User: The target is a tRNA-specific adenosine deaminase from Acetobacteraceae, and the binder is a 90-residue minibinder.

Target sequence: MTKQNGMELALWQAHLAAANGEVPVGAVLLDSAGNVLAQAGNRVEELHDPSAHAEMLVMREAVQQRQGQKLADCTLFVSLEPCPMCAAAMAHFRLGRVVFGAYDPKGGGVEHGARLPHRPETLHRMEVIGGVREQESAEMLKTFFQTLRCR

Starting binder: DREMREEMASQLEDLAAYVEENGLDNEEIAREATLLYEEIKKGDAERVNAQMLRLIKALKDRADFEVRAMVSRLYFSVLLYREAMAAANQ

The two are predicted to dock like this:
Amino acid sequence: MTKQNGMELALWQAHLAAANGEVPVGAVLLDSAGNVLAQAGNRVEELHDPSAHAEMLVMREAVQQRQGQKLADCTLFVSLEPCPMCAAAMAHFRLGRVVFGAYDPKGGGVEHGARLPHRPETLHRMEVIGGVREQESAEMLKTFFQTLRCR
Amino acid sequence: DREMREEMASQLEDLAAYVEENGLDNEEIAREATLLYEEIKKGDAERVNAQMLRLIKALKDRADFEVRAMVSRLYFSVLLYREAMAAANQ
Repeated sequence: MTKQNGMELALWQAHLAAANGEVPVGAVLLDSAGNVLAQAGNRVEELHDPSAHAEMLVMREAVQQRQGQKLADCTLFVSLEPCPMCAAAMAHFRLGRVVFGAYDPKGGGVEHGARLPHRPETLHRMEVIGGVREQESAEMLKTFFQTLRCR
Repeated sequence: DREMREEMASQLEDLAAYVEENGLDNEEIAREATLLYEEIKKGDAERVNAQMLRLIKALKDRADFEVRAMVSRLYFSVLLYREAMAAANQ
């Protein structure tokens, strides 16, 4: 198989994040041809940076690789519903499509909370697809937080 | 559950065979896979989960598409096993 499954790669990055003691959220950005432009997991603890979410890392890297070309033709795959910070950033990056795994009723900003991509004052429009391989992502997060409480 | 442990063991055996056959193994990967197999046989869901994460870390730079797919299936089985064992203890 020569094509990459974007959510498969995002979940792999989430697996690596969990293995490194980070909240297990992973992301990958694909161009319209399906090439991987960037992939990352959360690096909040590693970088001592509360904003170092997987989505932020991949969007910044991809634009740098494209010499400032924005992401209108790209799809961001992320294992968890983006928070309000990342949702707002997606508009600044002119992201064409976001696909996410688990919904986050408490901390999400796309389908919950501020619902930033859906607000009428948001000038940039992107396609939003949630719930892709949702159970895998949700179980990983559940296990991660339960494991931390036992340590 | 014995059936869940048998499935995890089978998935791990397939993963280990693929890694070896394709030259993706090393001493660390072999050790962590052996330890995971032993933990699956013992059946302590928390220890199985912890050892699974050690194997994932060992595979980091050697995970091609097939390895990632096999790991995703195996790790999901581990997470479901943990949930099932937690429910049985209620």

Where do they meet?

Expert: On a mostly helical surface of the target. One stretch includes Glu8, Trp12, His15 and Leu16, and another includes Glu136, Glu139, Met140, Lys142 and Thr143. All structures and outcomes here are computed predictions, unverified by measurement.

User: The starting binder is our reference. Its Ser72 grazes target His15, Arg133 and Glu136. What would you expect valine in place of Ser72 to do to binding?

Expert: Probably weaken it greatly. The mutant has no reliably predicted placement, so the reason is an inference: a branched, nonpolar side chain may not fit where the small serine sits.

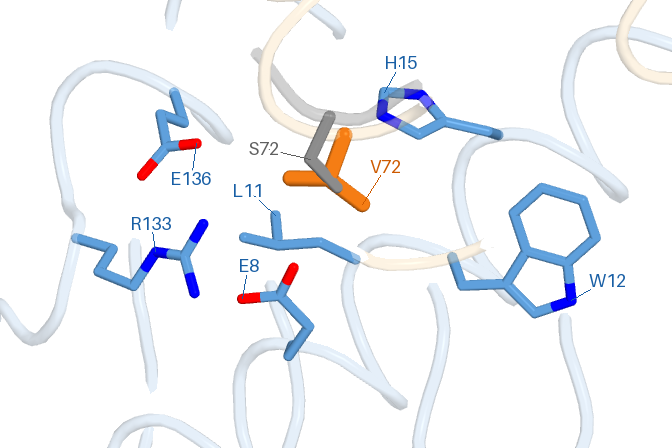
Valine (orange) in place of binder Ser72 (gray), with target residues including His15, Arg133 and Glu136 in blue. Throughout, dashed lines are the polar contacts of just the one model drawn; the text counts only contacts that most of the models share.

User: Binder Arg68, in helix 4, lies against target Glu8, Leu9 and Trp12, forming a salt bridge with Glu8. What is your best estimate for phenylalanine in place of Arg68?

Expert: Weaker binding, by this estimate, with no dependable bound arrangement. Phenylalanine cannot keep the salt bridge, and its rigid ring may fit too poorly to compensate.

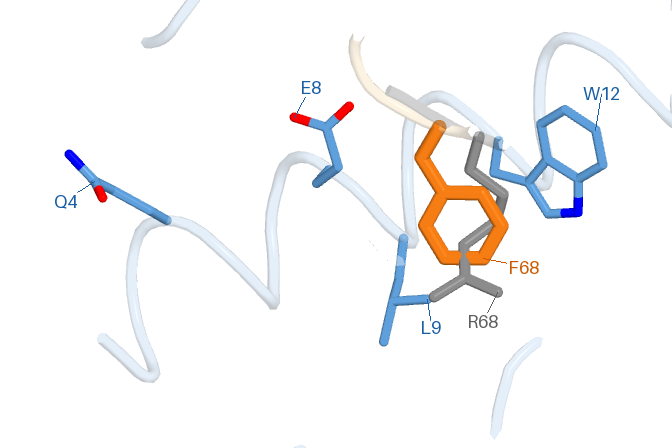
Phenylalanine in place of binder Arg68, with target Glu8, Leu9 and Trp12.

User: Binder Phe76 rests on target Gln135, Glu136 and Glu139, while binder Arg82 touches target Thr143 and hydrogen-bonds to Gln146. Do histidine in place of Phe76 and tryptophan in place of Arg82 strengthen or weaken the complex?

Expert: Neither, as modelled, so the reference stays. Tryptophan keeps the arginine's contacts, histidine hydrogen-bonds to target Glu139, and binder Ser72 gains a hydrogen bond to target Glu136. These bonds may offset the lost phenylalanine packing.

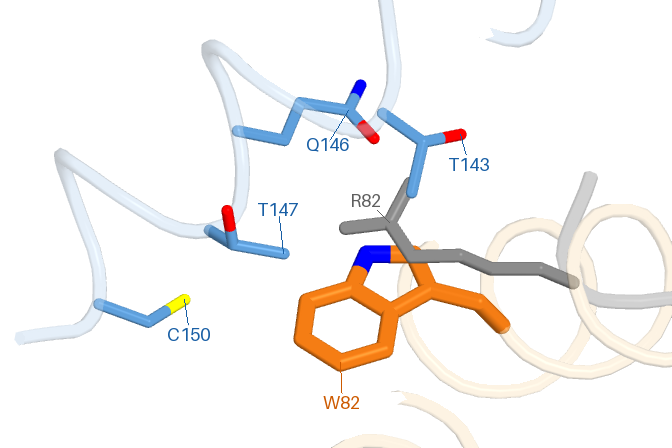
Tryptophan in place of binder Arg82, with target Thr143, Gln146, Thr147 and Cys150.

User: Binder Leu53, in helix 3, contacts target Ala18 and Ala19, and binder Arg82 meets target Thr143 and Gln146. True or false: isoleucine in place of Leu53 with lysine in place of Arg82 would favor binding.

Expert: False; predicted binding is much weaker, and the binder's position is uncertain. Isoleucine may fit the alanines poorly, or lysine may fall short of target Gln146, but the effects cannot be separated.

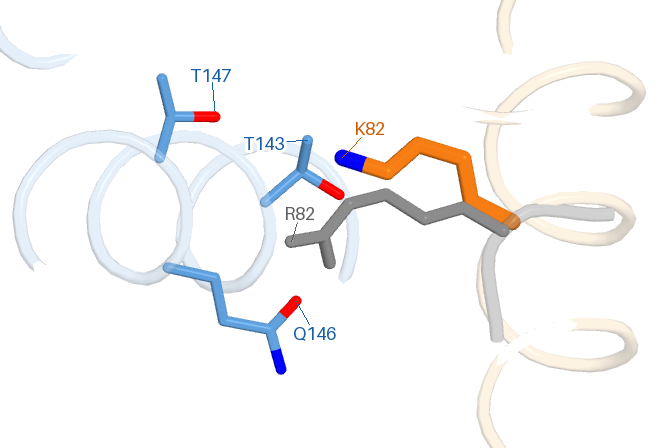
Lysine in place of binder Arg82, with target Thr143, Gln146 and Thr147.

User: Binder Glu46 has no lasting target contact, while binder Leu79 sits against target Glu139, Met140 and Thr143. Estimate whether phenylalanine in place of Glu46 with isoleucine in place of Leu79 improves, impairs or maintains binding.

Expert: Likely maintains it, as computed, and neither is kept. Phenylalanine makes no lasting contact either. Isoleucine loses target Thr143 but retains Glu139 and Met140, which may suffice.

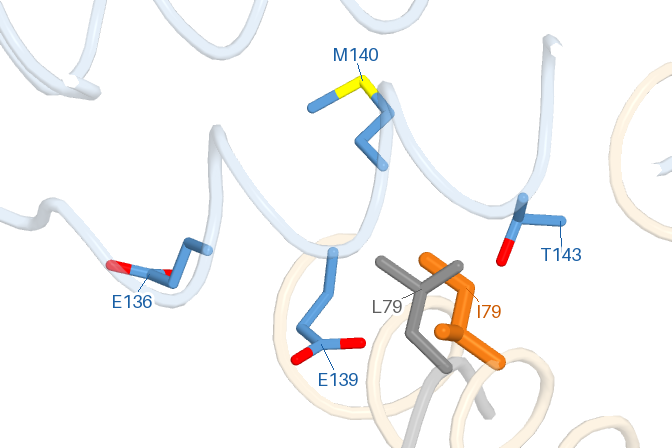
Isoleucine in place of binder Leu79, with target Glu139, Met140 and Thr143.

User: Binder Ile56 nestles against target Trp12, His15 and Leu16, and binder Phe65 touches target Glu8. Would valine in place of Ile56 with isoleucine in place of Phe65 make a stronger or weaker candidate?

Expert: Weaker, the prediction suggests, with no clear docking arrangement. Both side chains shrink, so lost packing at either could be responsible.

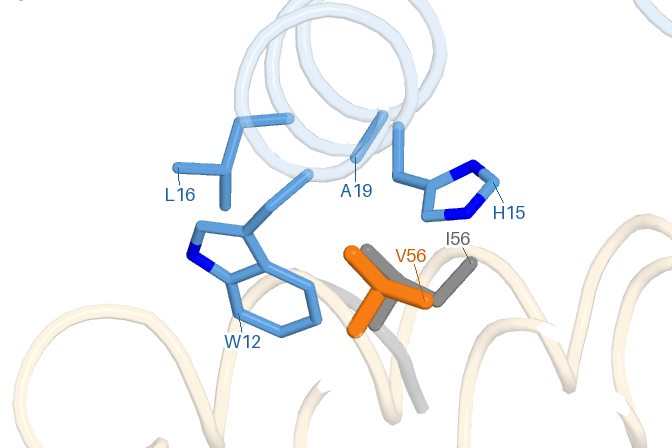
Valine in place of binder Ile56, with target Trp12, His15 and Leu16.

User: What would you expect from threonine in place of binder Ser72, which lightly brushes target His15, Arg133 and Glu136?

Expert: Probably weaker binding, and the predicted placement is unreliable. Threonine branches like valine, suggesting that space is tight here. Its hydroxyl may explain why it suffers less.

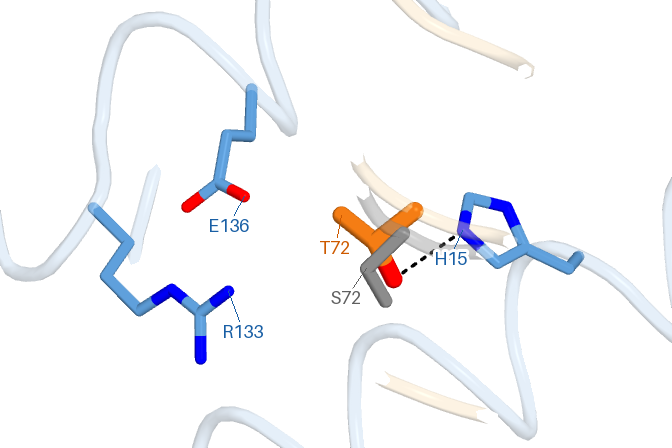
Threonine in place of binder Ser72, with target His15, Arg133 and Glu136.

User: Binder Glu83 forms a salt bridge with target Lys142 but sits near the like charge of target Glu139. What is your best estimate for tryptophan in place of Glu83?

Expert: It weakens binding, by this estimate, and no new contacts can be trusted. Removing the repulsion may not repay losing the salt bridge and putting a bulky ring among charged residues.

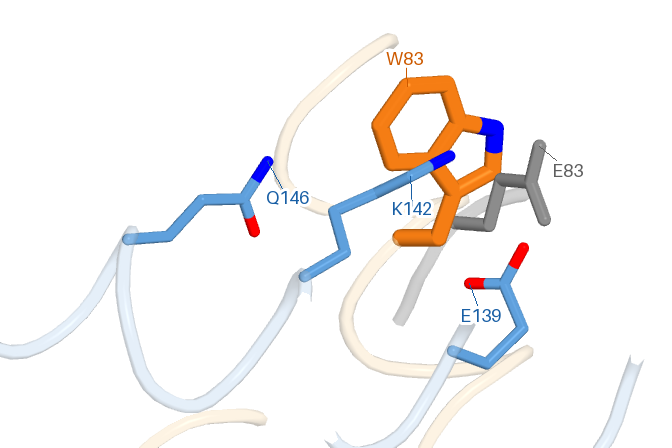
Tryptophan in place of binder Glu83, with target Glu139, Lys142 and Gln146.

User: Binder Arg68 pairs with target Glu8 and leans on Leu9 and Trp12. Does isoleucine in place of Arg68 strengthen or weaken the complex?

Expert: It strengthens the modelled complex greatly, and this mutant becomes the reference. Isoleucine rests on target Trp12, and binder Ser72 gains a hydrogen bond to target Glu8. A compact hydrophobic group may suit the tryptophan better than arginine or phenylalanine does, while the glutamate finds another partner.

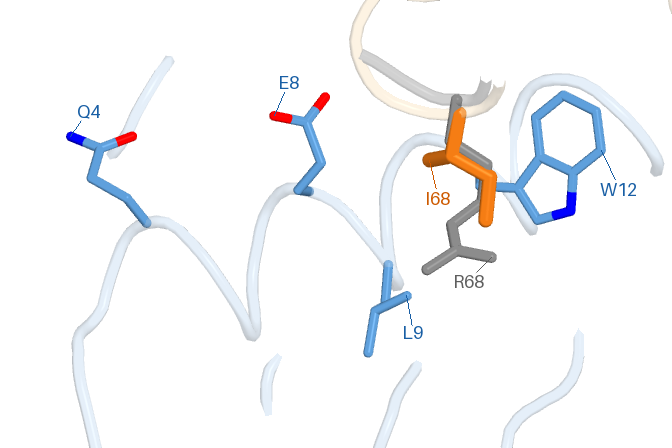
Isoleucine in place of binder Arg68, with target Glu8, Leu9 and Trp12.

User: Binder Leu79 covers target Glu139, Met140 and Thr143. True or false: relative to the new reference, threonine in place of Leu79 would favor binding.

Expert: False; it is predicted to disfavor binding sharply, leaving no convincing bound structure. With its present neighbors, the smaller, more polar threonine may be unable to replace leucine's packing.

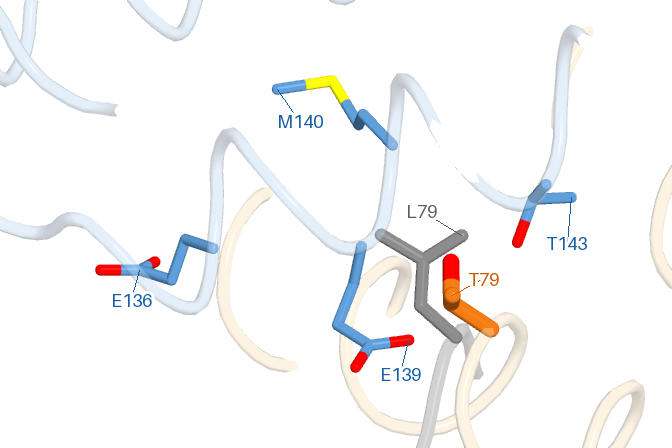
Threonine in place of binder Leu79, with target Glu139, Met140 and Thr143.

User: Binder Phe65 now contacts target Asn5, Glu8 and Leu9. Estimate whether glutamate in place of Phe65 improves, impairs or maintains binding.

Expert: Likely maintains it in the prediction, so the reference stands. Glutamate only skims target Met1 and Asn5. Target Glu8 gains packing from binder Ile68 and loses its hydrogen bond with binder Ser72. The phenyl ring seems dispensable here.

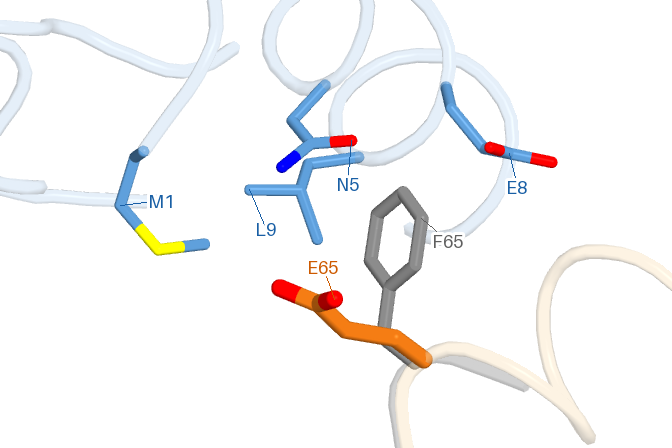
Glutamate in place of binder Phe65, with target Met1, Asn5, Glu8 and Leu9.

User: Binder Arg82 touches target Thr143 and hydrogen-bonds to Gln146. Would valine in place of Arg82 make a stronger or weaker candidate?

Expert: Stronger, it seems from the prediction, and it becomes the reference. Valine makes only glancing contact with target Thr143, so the contacts do not explain the gain.

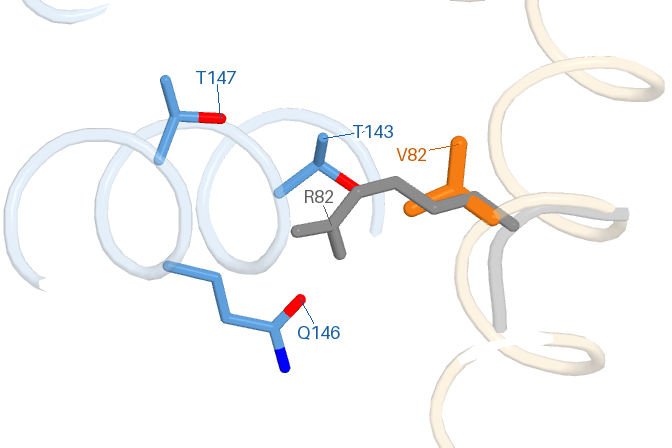
Valine in place of binder Arg82, with target Thr143, Gln146 and Thr147.

User: Binder Leu79 still meets target Glu139, Met140 and Thr143, and binder Glu83 pairs with target Lys142 near Glu139. What would you expect from threonine in place of Leu79 with asparagine in place of Glu83?

Expert: Probably stronger binding, as computed, and both join the reference. Threonine keeps leucine's partners and adds a backbone hydrogen bond with target Thr143. Asparagine lies against target Lys142 and hydrogen-bonds to Thr143 and to both the side chain and backbone of Glu139. Binder Val82 settles against target Thr143, while binder Ser72 loses a hydrogen bond to target His15.

Trading charge repulsion for hydrogen bonds plausibly helps. Threonine fared badly beside binder Arg82 and Glu83, so its effect appears to depend on its neighbors, and neither substitution earns the credit alone.

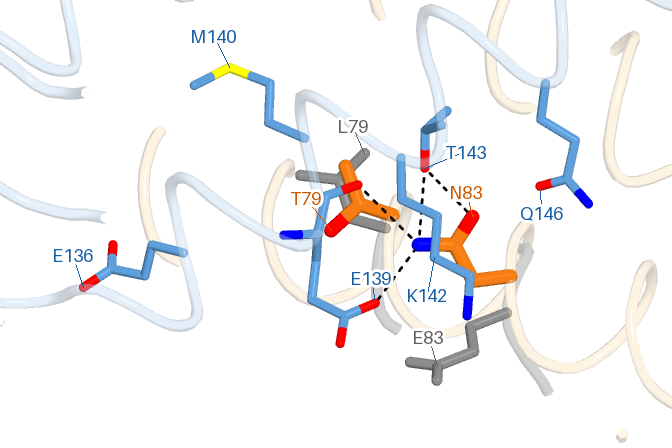
Threonine and asparagine in place of binder Leu79 and Glu83, with target Glu139, Met140, Lys142 and Thr143.

User: Binder Phe76 spans target Gln135, Glu136 and Glu139. What is your best estimate for valine in place of Phe76?

Expert: It weakens binding greatly, by this estimate. Valine reaches only target Glu136 and is probably too short to cover the patch.

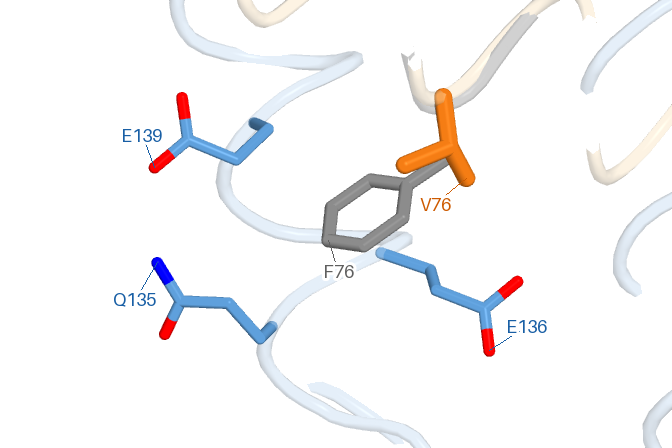
Valine in place of binder Phe76, with target Gln135, Glu136 and Glu139.

User: Against that same patch, does leucine in place of Phe76 strengthen or weaken the complex?

Expert: It is predicted to do neither, and phenylalanine stays. Leucine retains contact with target Gln135, Glu136 and Glu139, suggesting that reach matters more than aromaticity.

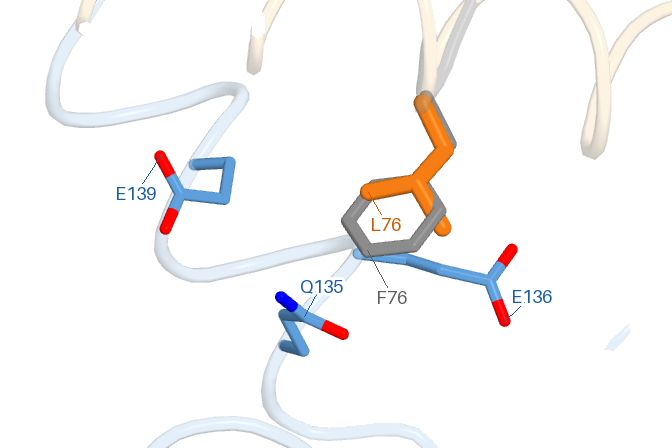
Leucine in place of binder Phe76, with target Gln135, Glu136 and Glu139.

User: Binder Ile56 sits against target Trp12, His15 and Leu16. True or false: histidine in place of Ile56 would favor binding.

Expert: False; modelled binding is much weaker. Histidine keeps those partners and hydrogen-bonds to target His15 and the Trp12 backbone. Binder Met52, Lys57 and Ser72 also gain contacts with target His15, Ala19 and Arg133, respectively. These additions do not explain the loss, though burying a polar ring on a largely hydrophobic patch may be costly.

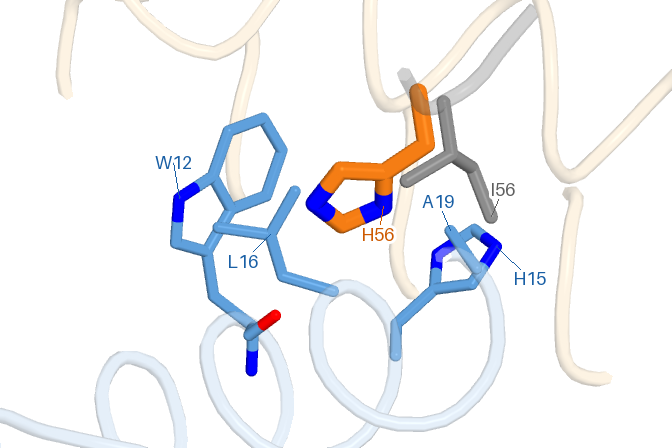
Histidine in place of binder Ile56, with target Trp12, His15, Leu16 and Ala19.

User: Binder Thr79 and Asn83 together engage target Glu139, Met140, Lys142 and Thr143. Would isoleucine in place of Thr79 with glutamine in place of Asn83 make a stronger or weaker candidate?

Expert: Weaker, it seems from the prediction. Isoleucine loses target Thr143. Glutamine touches target Lys142 and hydrogen-bonds to Thr143 and Gln146, but not to Glu139, which also loses contact with binder Leu80. The larger pair may disrupt the close polar network.

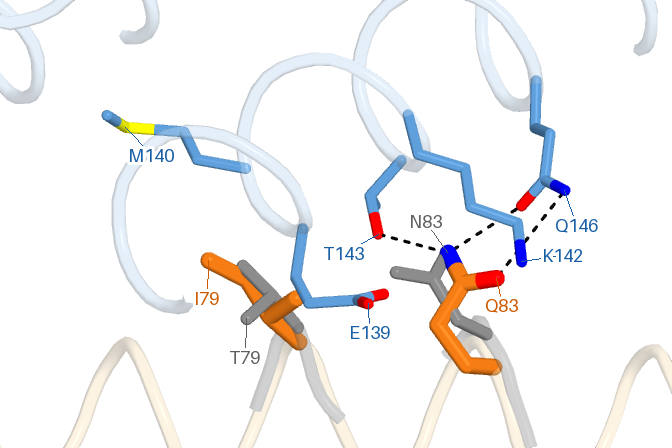
Isoleucine and glutamine in place of binder Thr79 and Asn83, with target Glu139, Lys142, Thr143 and Gln146.

User: Which design is best overall?

Expert: The one with isoleucine in place of Arg68, threonine in place of Leu79, valine in place of Arg82 and asparagine in place of Glu83. Its predicted binding is far better than the starting binder's, and its interface is confidently modelled.

Its sequence: DREMREEMASQLEDLAAYVEENGLDNEEIAREATLLYEEIKKGDAERVNAQMLRLIKALKDRADFEVIAMVSRLYFSVTLYVNAMAAANQ

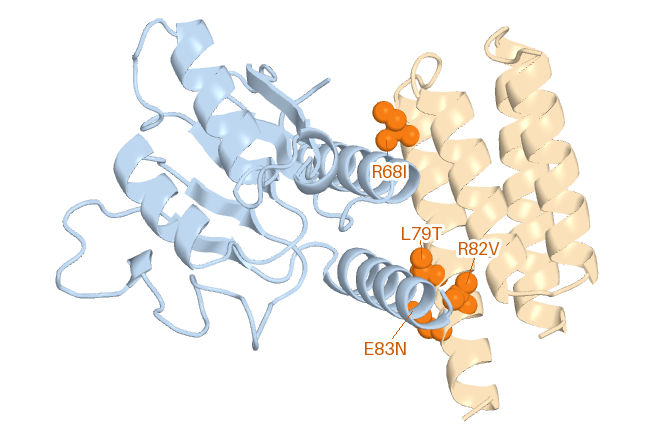
The whole final complex, with the target pale blue, the binder pale orange and side chains that differ from the start as orange spheres.

User: What does this target want from a binder?

Expert: Around target Trp12, the predictions favor compact hydrophobic side chains, with isoleucine at binder positions 56 and 68, supported by Val71 and a small serine at 72. Binder Leu53 covers target Ala18 and Ala19, and binder Tyr75 bridges target His15 and Met140.

Along the target's more polar stretch, they favor the reach of phenylalanine or leucine at binder position 76, valine at 82, and threonine at 79 together with asparagine at 83, a pair that hydrogen-bonds with target Glu139 and Thr143. Binder position 65 appears more tolerant.

In the binder, the predictions argue against valine or threonine at 72, phenylalanine at 68, histidine at 56, valine at 76, tryptophan at 83, and threonine at 79 while Arg82 and Glu83 remain.